Client: The target is a Marinilactibacillus psychrotolerans response regulator, FasA or ComE or BlpR: MNIFILEDNQTFKDQLMNIVICWFNKQSLPYELMLSTSNISDFLNYPFKKNSKNIYFVNVSAGQSTPYGLKIAQTIRRNDSLGHIILLDETAIYTTETYKYRISALGYIIKEEFVPEEIEGYLTYVKEVNTFMKDHSSDLLIYQQENEIQLNTSDILFFEVDTTDRNKIFVHTWDSKIKISGKISIVSLKHPDFFRCHRSYVINTRNIFRLDSYGKRALFQNGKSCRVSHRNWTKLKKKLFN

The starting minibinder is: MATEEERQRLEQLLFTFIHMVRTGRSPEALILDILDQILEMIERNPSLVPVLIEFARRFPRFMARRRRR

Predicted complex (target, then binder):
């Protein structure tokens, strides 16, 4: 994750940086401190690029008698539609004013009432959002049938061999079964969540609802199920729960 | 057509809105800003309605998996 800080109080900035560093170390997650300054011009001149991994801590006053940090946050948002903006202030005096700047801020931290868990809560939130959105980063897979078919990976439950045609496989979705060109052995390589659970099946591990250890099956919420070979059972459990 | 950026933006706003409602600690101005932007996006680009529907399917499953871990 990429961290940006505009804060004129050095003591609070040091506290903020320590909480952030400690959180990333506990999570074993990579981060980079891209900018940490008390100087408004450093932010005004920075070439912001949109990224859902960008986290901005912006003091509302930014050392000014007016809420100039709201204008800074507005500028950030104009250049970065995906970044997460967390506003910092001494008190709640400017909270109502935030609406007119259309910042879509994630949070507003009041330093007088500040506790470390508040910062950690926002970092945990950003991690969860980015994990959720990553499920869509390779969501569309293109398959050859009569015409090109686009399938969202979130709709794919598992793939099945076609015993009658070695150049075809079936794709099981929530509500359909679609024949496509392909081989079961190659399909497992197309997405990190695809797992060859059986000689005849490749399962989308993201959509598994439950494992049935008695029947050695993976169950989906719609009542469909997929066999899992004895050899792959332990590997599948490790992939799901590790 | 909905772009990848528009899809990601809408999903972030929806996730933020639910987070704010569940915690109950967010200032009203921040909540209104999020909600207003969600409504504006859908009004301007109706192709985002499928994104909203897919979010409604995925979010409960995602939260259920996070709790099991």

Consultant: All structures and binding outcomes here are computed predictions, and none has been tested experimentally.

Client: What does F15->W + M20->Y + R66->Y do to the binder?

Consultant: It is predicted to diminish binding. In helix 1, W15 trades side-chain contact with the target's Y125 and E128 for M133, while Y20 leaves target L106 to hydrogen-bond with the A105 backbone. In helix 3, Y66 meets target E128. The binder shifts and its E5 loses hydrogen bonding to target S81. No single substitution can be blamed, and the starting design remains the template.

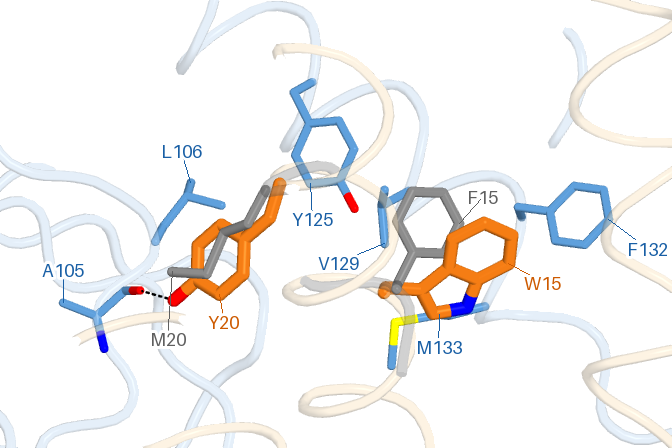
F15->W + M20->Y near target A105, L106, Y125 and F132, with old side chains gray, new ones orange and target residues blue. Only one of the repeated predictions is pictured each time, with dashes for its possible hydrogen bonds; the text counts only contacts that most of the models share.

Client: What about I18->G + I53->R?

Consultant: Predicted affinity hardly moves. Neither position, in helices 1 and 3 respectively, has a steady target contact before or after, which probably explains the tolerance. The template stays.

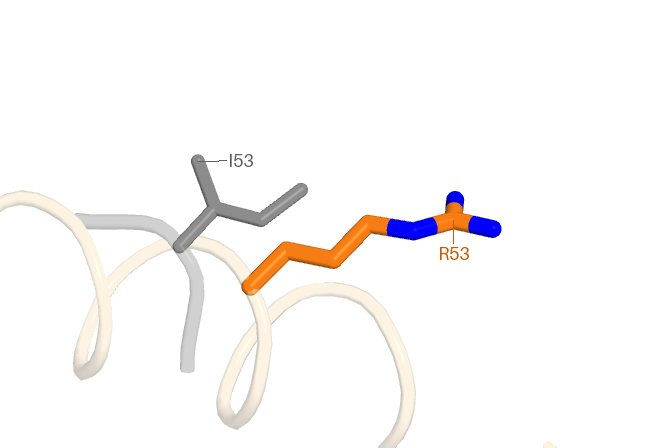
I53->R, with no target residue close enough to draw.

Client: And Q8->R + E54->D + R58->N?

Consultant: Predicted affinity decreases, so these are dropped. The binder's R58 reaches from helix 3 to form a salt bridge with target D135 and hydrogen bonds with H136 and the F132 backbone. The shorter, neutral asparagine keeps only a contact with F132. D54 loses the hydrogen bond to target S154, and R8 exchanges target M133 for S52. Losing the R58 network is a plausible cause, though it is not isolated.

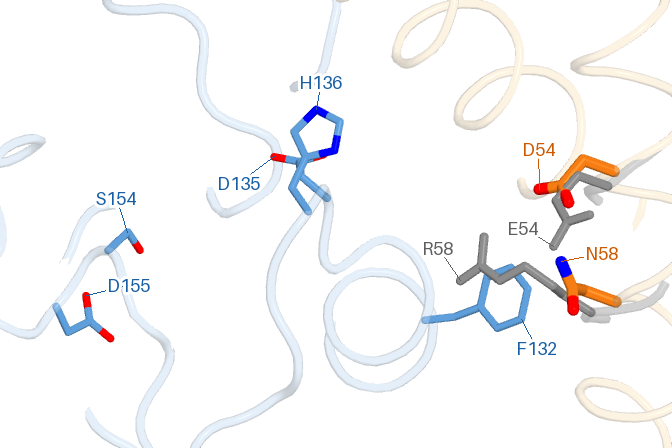
R58->N + E54->D beside target F132, D135, H136 and S154.

Client: How does E54->R + R65->L compare with the template?

Consultant: Predicted binding is about the same, and neither is kept. Both helix 3 positions lose contact with the target. The hydrogen bond to target S154 goes, but so do the like-charge pairings of binder E54 with target D155 and binder R65 with target R206. These effects may cancel, or all may be minor.

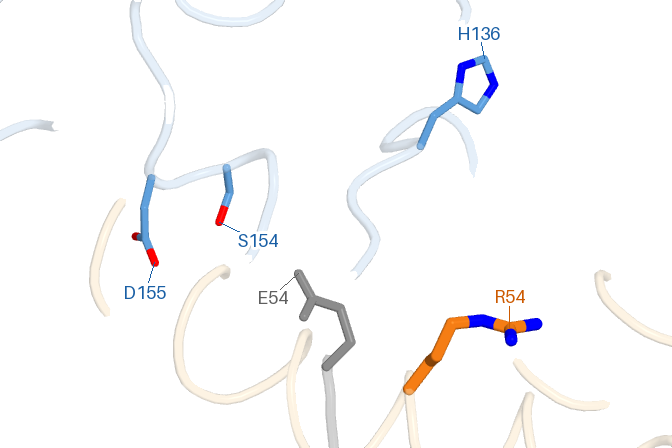
E54->R near target H136, S154 and D155.

Client: What happens with A29->S + Q37->Y + E40->W in helix 2?

Consultant: This mutant is predicted to impair binding and is set aside. S29 adds hydrogen bonds to target T98 and the T95 backbone. However, Y37 loses the glutamine's hydrogen bond to the target's R102 backbone, and W40 gives up the salt bridge to that arginine. I infer that R102 is better served by polar and acidic partners than by bulky rings.

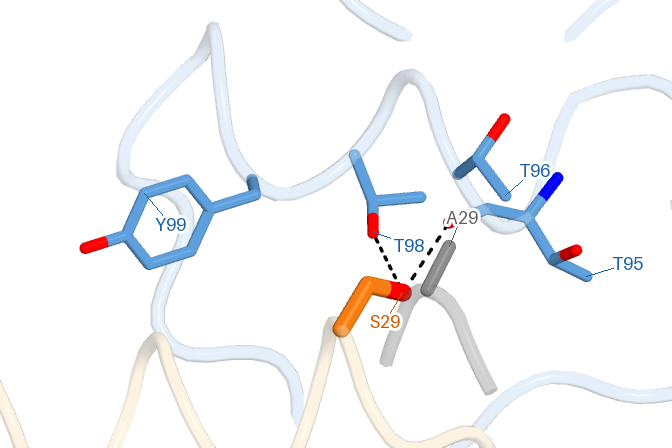
A29->S beside target T95, T96, T98 and Y99.

Client: What is the prediction for R7->Q + E11->M + E54->N?

Consultant: It shows no clear change in affinity, so the template stands. Binder positions 7 and 11, in helix 1, lose their hydrogen bonds to target H136, although M11 rests against M133 and H136. N54 hydrogen-bonds to target N152 instead of S154. The original bonds seem dispensable, or else compensated.

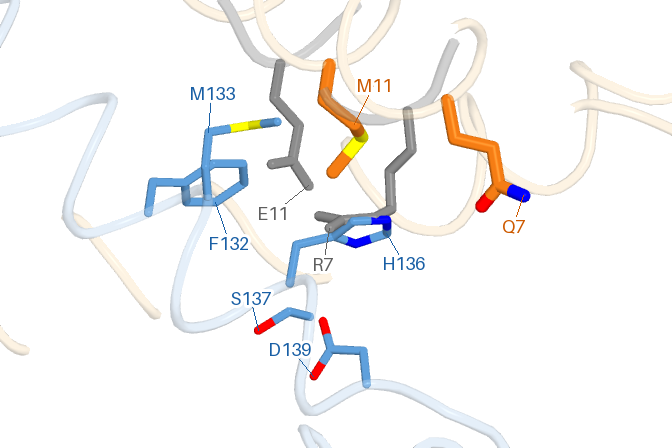
E11->M + R7->Q near target F132, M133 and H136.

Client: What does Q12->H do alone?

Consultant: It leaves predicted affinity essentially unchanged and is not adopted. From helix 1, histidine preserves the glutamine's hydrogen bond to the target's L82 backbone and adds another to G83, but loses contact with H84. Either polar side chain appears to suit this loop.

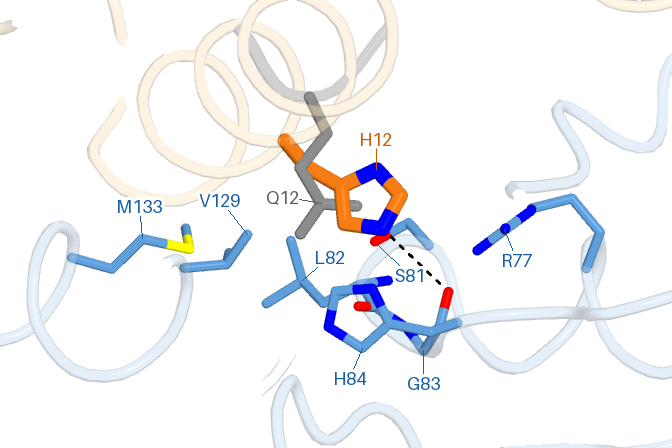
Q12->H beside target L82, G83 and H84.

Client: And Q12->H + F15->W + R61->E?

Consultant: Predicted binding stays level with the template, which is retained. H12 keeps the glutamine's contacts, and W15 lies against target V129, F132 and M133. In helix 3, R61 only grazed target Q221, whereas E61 touches F132 and hydrogen-bonds to H136. The binder shifts, and its E5 and Q8 lose contacts, possibly offsetting the gains.

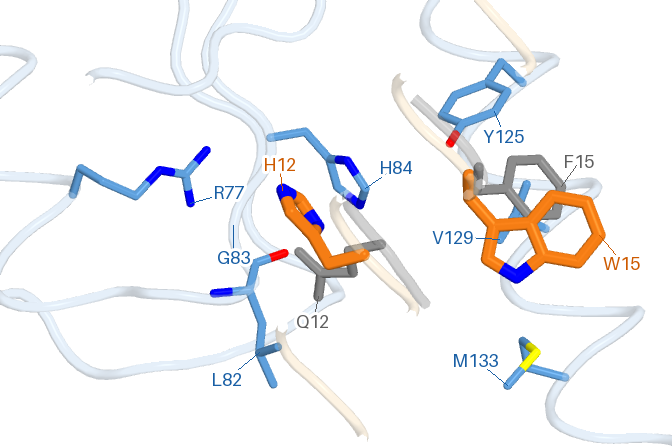
Q12->H + F15->W near target L82, H84, Y125, V129 and M133.

Client: How does F15->Q + R61->K fare?

Consultant: Predicted affinity decreases sharply, and both are discarded. The binder's F15 covers a largely hydrophobic patch formed by target Y125, E128, V129 and F132. Glutamine keeps only V129 and a backbone hydrogen bond to Y125. Since position 61 loses just a marginal contact, the likelier cause is a polar side chain leaving that patch poorly covered.

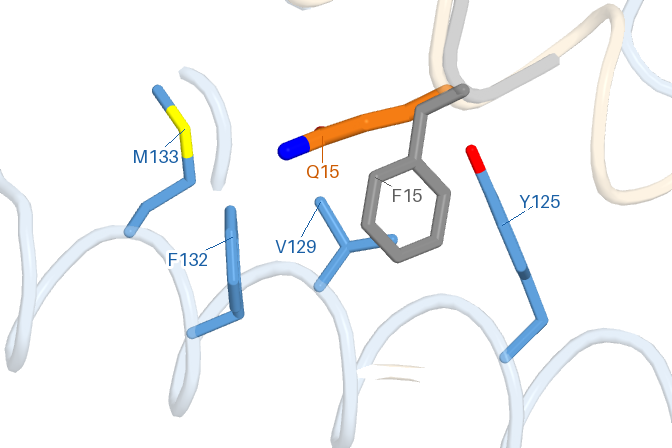
F15->Q facing target Y125, V129, F132 and M133.

Client: What about R7->P + L30->T + I34->M?

Consultant: It is predicted to diminish binding severely, so the template stays. In helix 2, L30 nestles among target T98, A105, G107 and Y108, while the smaller, more polar threonine only skims the surface. M34 preserves contact with target S104. P7 loses target H136, as the tolerated Q7 did, but proline may also distort helix 1. I suspect the lost leucine, without being able to exclude the others.

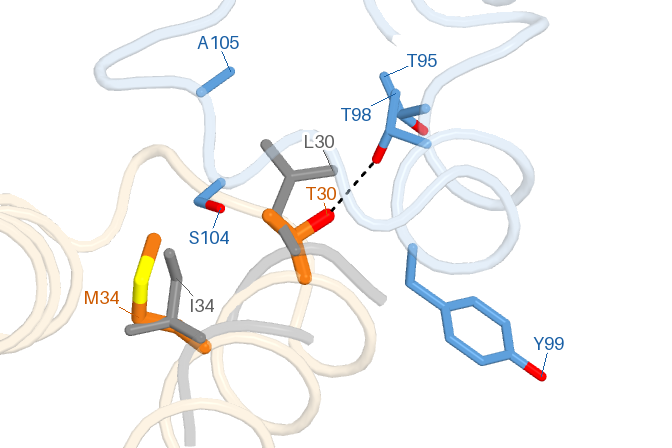
L30->T + I34->M near target T98, Y99, S104 and A105.

Client: What does I53->R do by itself?

Consultant: It has no appreciable effect on predicted binding and is not kept. Neither side chain steadily touches the target, consistent with a position outside the interface.

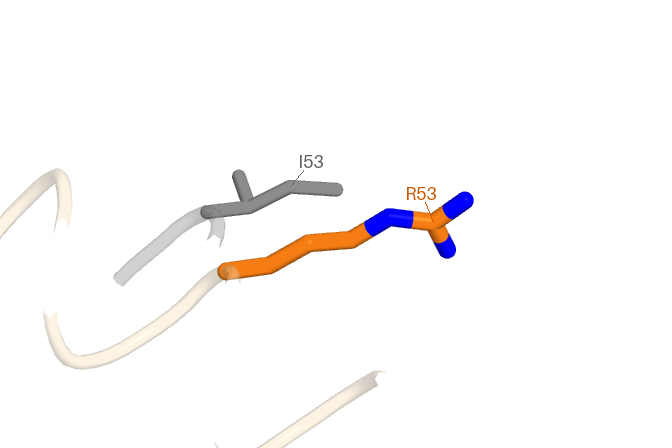
I53->R, with no target residue within drawing range.

Client: And I31->T + I34->V?

Consultant: Predicted affinity holds steady, leaving the template as it is. Within helix 2, position 31 has no lasting target contact either way, and V34 still reaches target S104. A smaller hydrophobic side chain seems sufficient there.

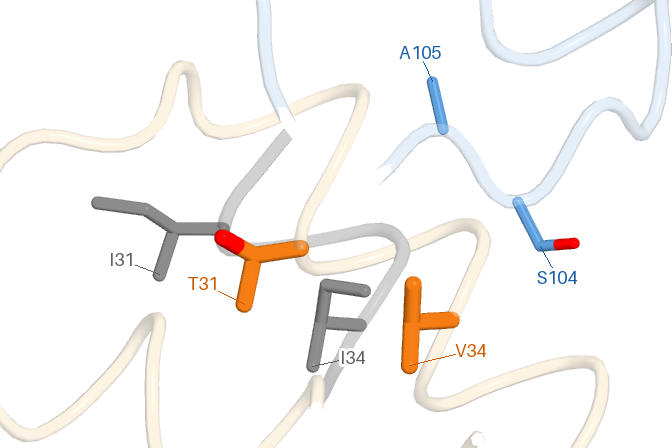
I34->V + I31->T near target S104 and A105.

Client: What comes of R68->H?

Consultant: The prediction is for similar binding, so it is not carried forward. At the end of helix 3, arginine has no steady partner and histidine just brushes target F241. Binder R61 gains hydrogen bonds to target R206 and N207, without evident benefit.

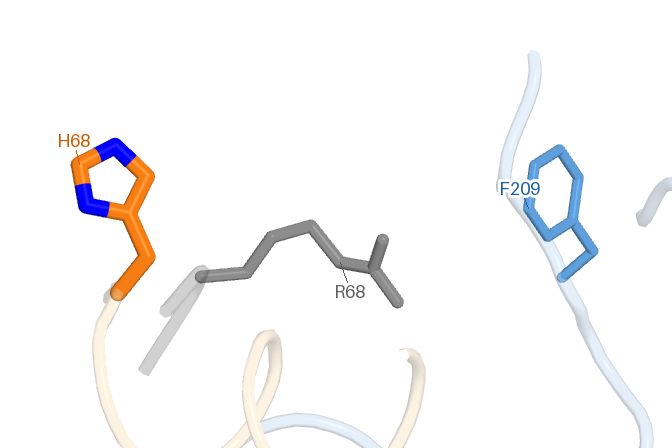
R68->H with target F209 nearby.

Client: How about R66->K?

Consultant: Predicted affinity neither rises nor falls noticeably, and the template remains. The binder's R66 sits near the like-charged target K127, whereas lysine forms a salt bridge with E128. That looks favorable, but binder R9 loses contacts with target R77 and S81, which may offset it.

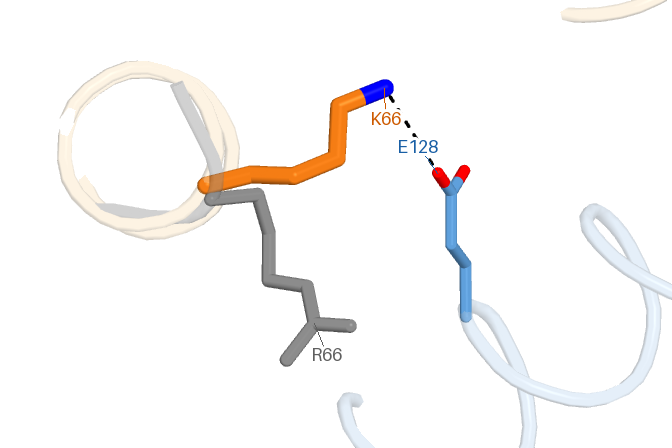
R66->K beside target E128.

Client: What does D33->N + D36->N do?

Consultant: It is predicted to impair binding, so both aspartates stay. In helix 2, D33 touches target R102 and hydrogen-bonds to the I103 and S104 backbone, while D36 forms a salt bridge with R102. The asparagines find hydrogen bonds at target T98, Y99, Y101 and S104, but neither engages R102, and binder Q37 loses its bond to it too. Negative charge appears valuable here.

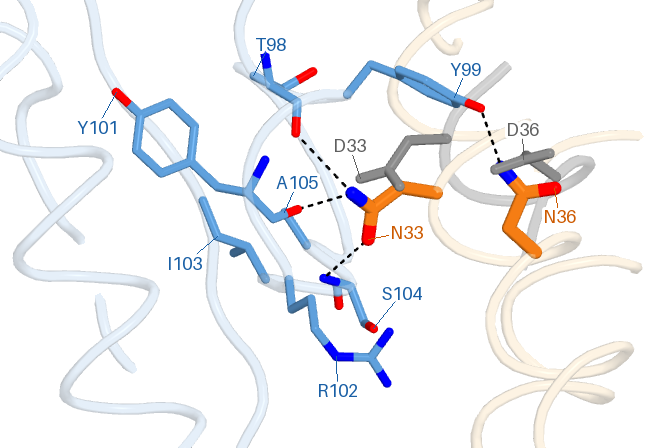
D33->N + D36->N around target Y99, R102, I103 and S104.

Client: And Q12->H + R66->Y?

Consultant: Predicted affinity increases, and this mutant becomes the template. H12 retains contact with target L82 and H84. Y66 leaves the unfavorable pairing with target K127 and lays its ring against T124, Y125 and E128. The binder shifts, bringing its F15 against target M133. Because Q12->H alone was neutral, tyrosine probably makes the difference in this setting, although it also appeared in the first mutant, where predicted affinity fell.

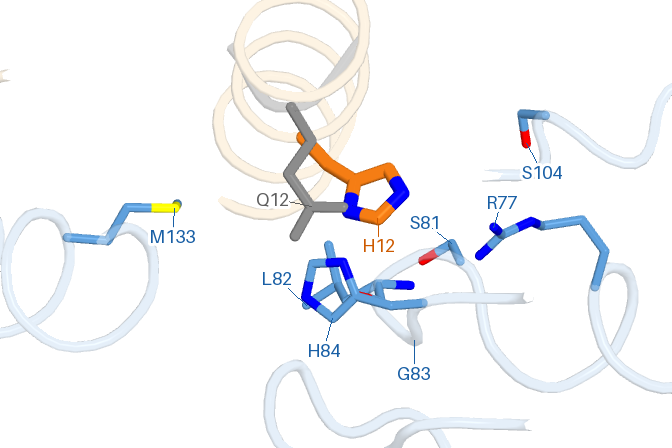
Q12->H near target R77, L82, G83 and H84.

Client: What does F15->L do on that template?

Consultant: It is predicted to boost binding and is carried forward. Leucine keeps target V129 and F132 and the backbone hydrogen bond to Y125, while trading M133 for closer contact with Y125. The binder's F55 and F59 now reach target F132, perhaps because the smaller side chain lets helix 3 settle differently. Position 15 appears to need hydrophobic character, but not necessarily a ring.

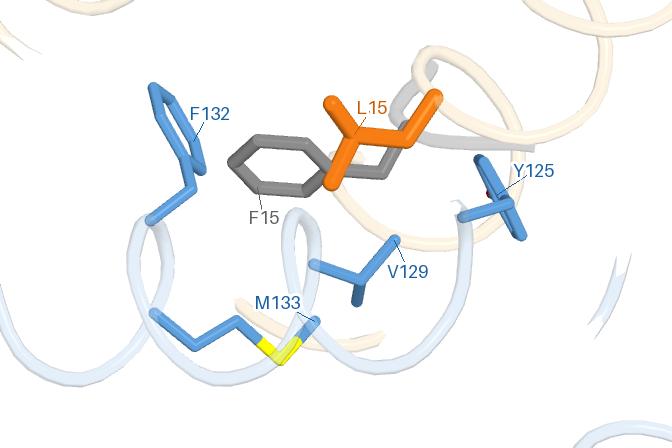
F15->L against target Y125, V129, F132 and M133.

Client: What about A2->I + L15->W + I18->G?

Consultant: Together they are predicted to improve binding, giving a new template. W15 spans target V129, F132 and M133. G18 only grazes target Y125, and position 2 makes no steady contact before or after. As the binder shifts, its H19 and R22 gain contacts with target Y125 and its H12 hydrogen-bonds to R77, while its F55 and F59 leave F132. Glycine may make room for this arrangement, but no substitution is isolated, and earlier W15 mutants brought no predicted gain.

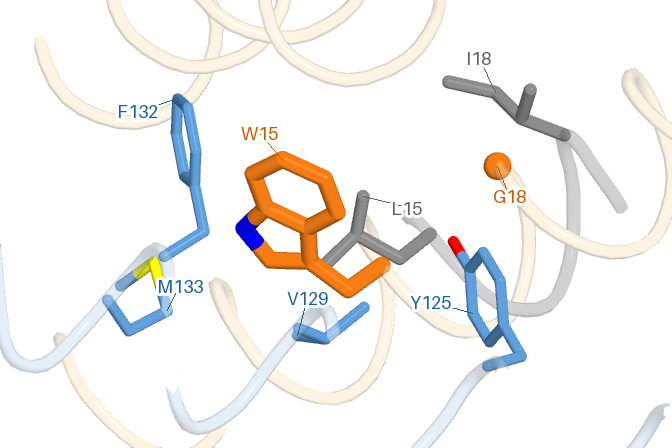
L15->W + I18->G near target Y125, V129, F132 and M133.

Client: Which design is best overall?

Consultant: That last mutant, which is A2->I + Q12->H + F15->W + I18->G + R66->Y relative to the start. Its predicted binding is far better than the starting design's, and the modelled interface is confident. Its sequence is: MITEEERQRLEHLLWTFGHMVRTGRSPEALILDILDQILEMIERNPSLVPVLIEFARRFPRFMARYRRR

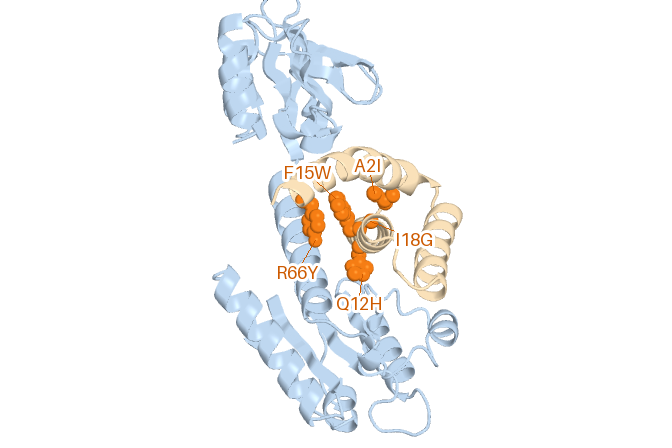
The final complex, with the target pale blue, the binder pale orange and side chains that differ from the start shown as orange spheres.

Client: So what does this target want from a binder?

Consultant: The predictions favor hydrophobic cover for the target helix bearing Y125, V129 and F132. That means leucine or, in a suitable setting, tryptophan at binder position 15, with F62 alongside and tyrosine at 66 against target T124, Y125 and E128. They also favor leucine at binder position 30, against target A105, G107 and Y108.

Around these patches, the favored contacts are polar. Binder D33, D36, Q37 and E40 surround target R102, binder R58 lies against target F132 and H136, and histidine or glutamine at binder position 12 hydrogen-bonds to the target's L82 backbone. Binder positions 31, 53, 54 and 68 appear permissive.

The predictions argue against small or polar replacements at binder positions 15 and 30, proline within helix 1, shortening R58, and removing the acids facing target R102. Those warnings all come from combined substitutions, so the blame on each remains an inference.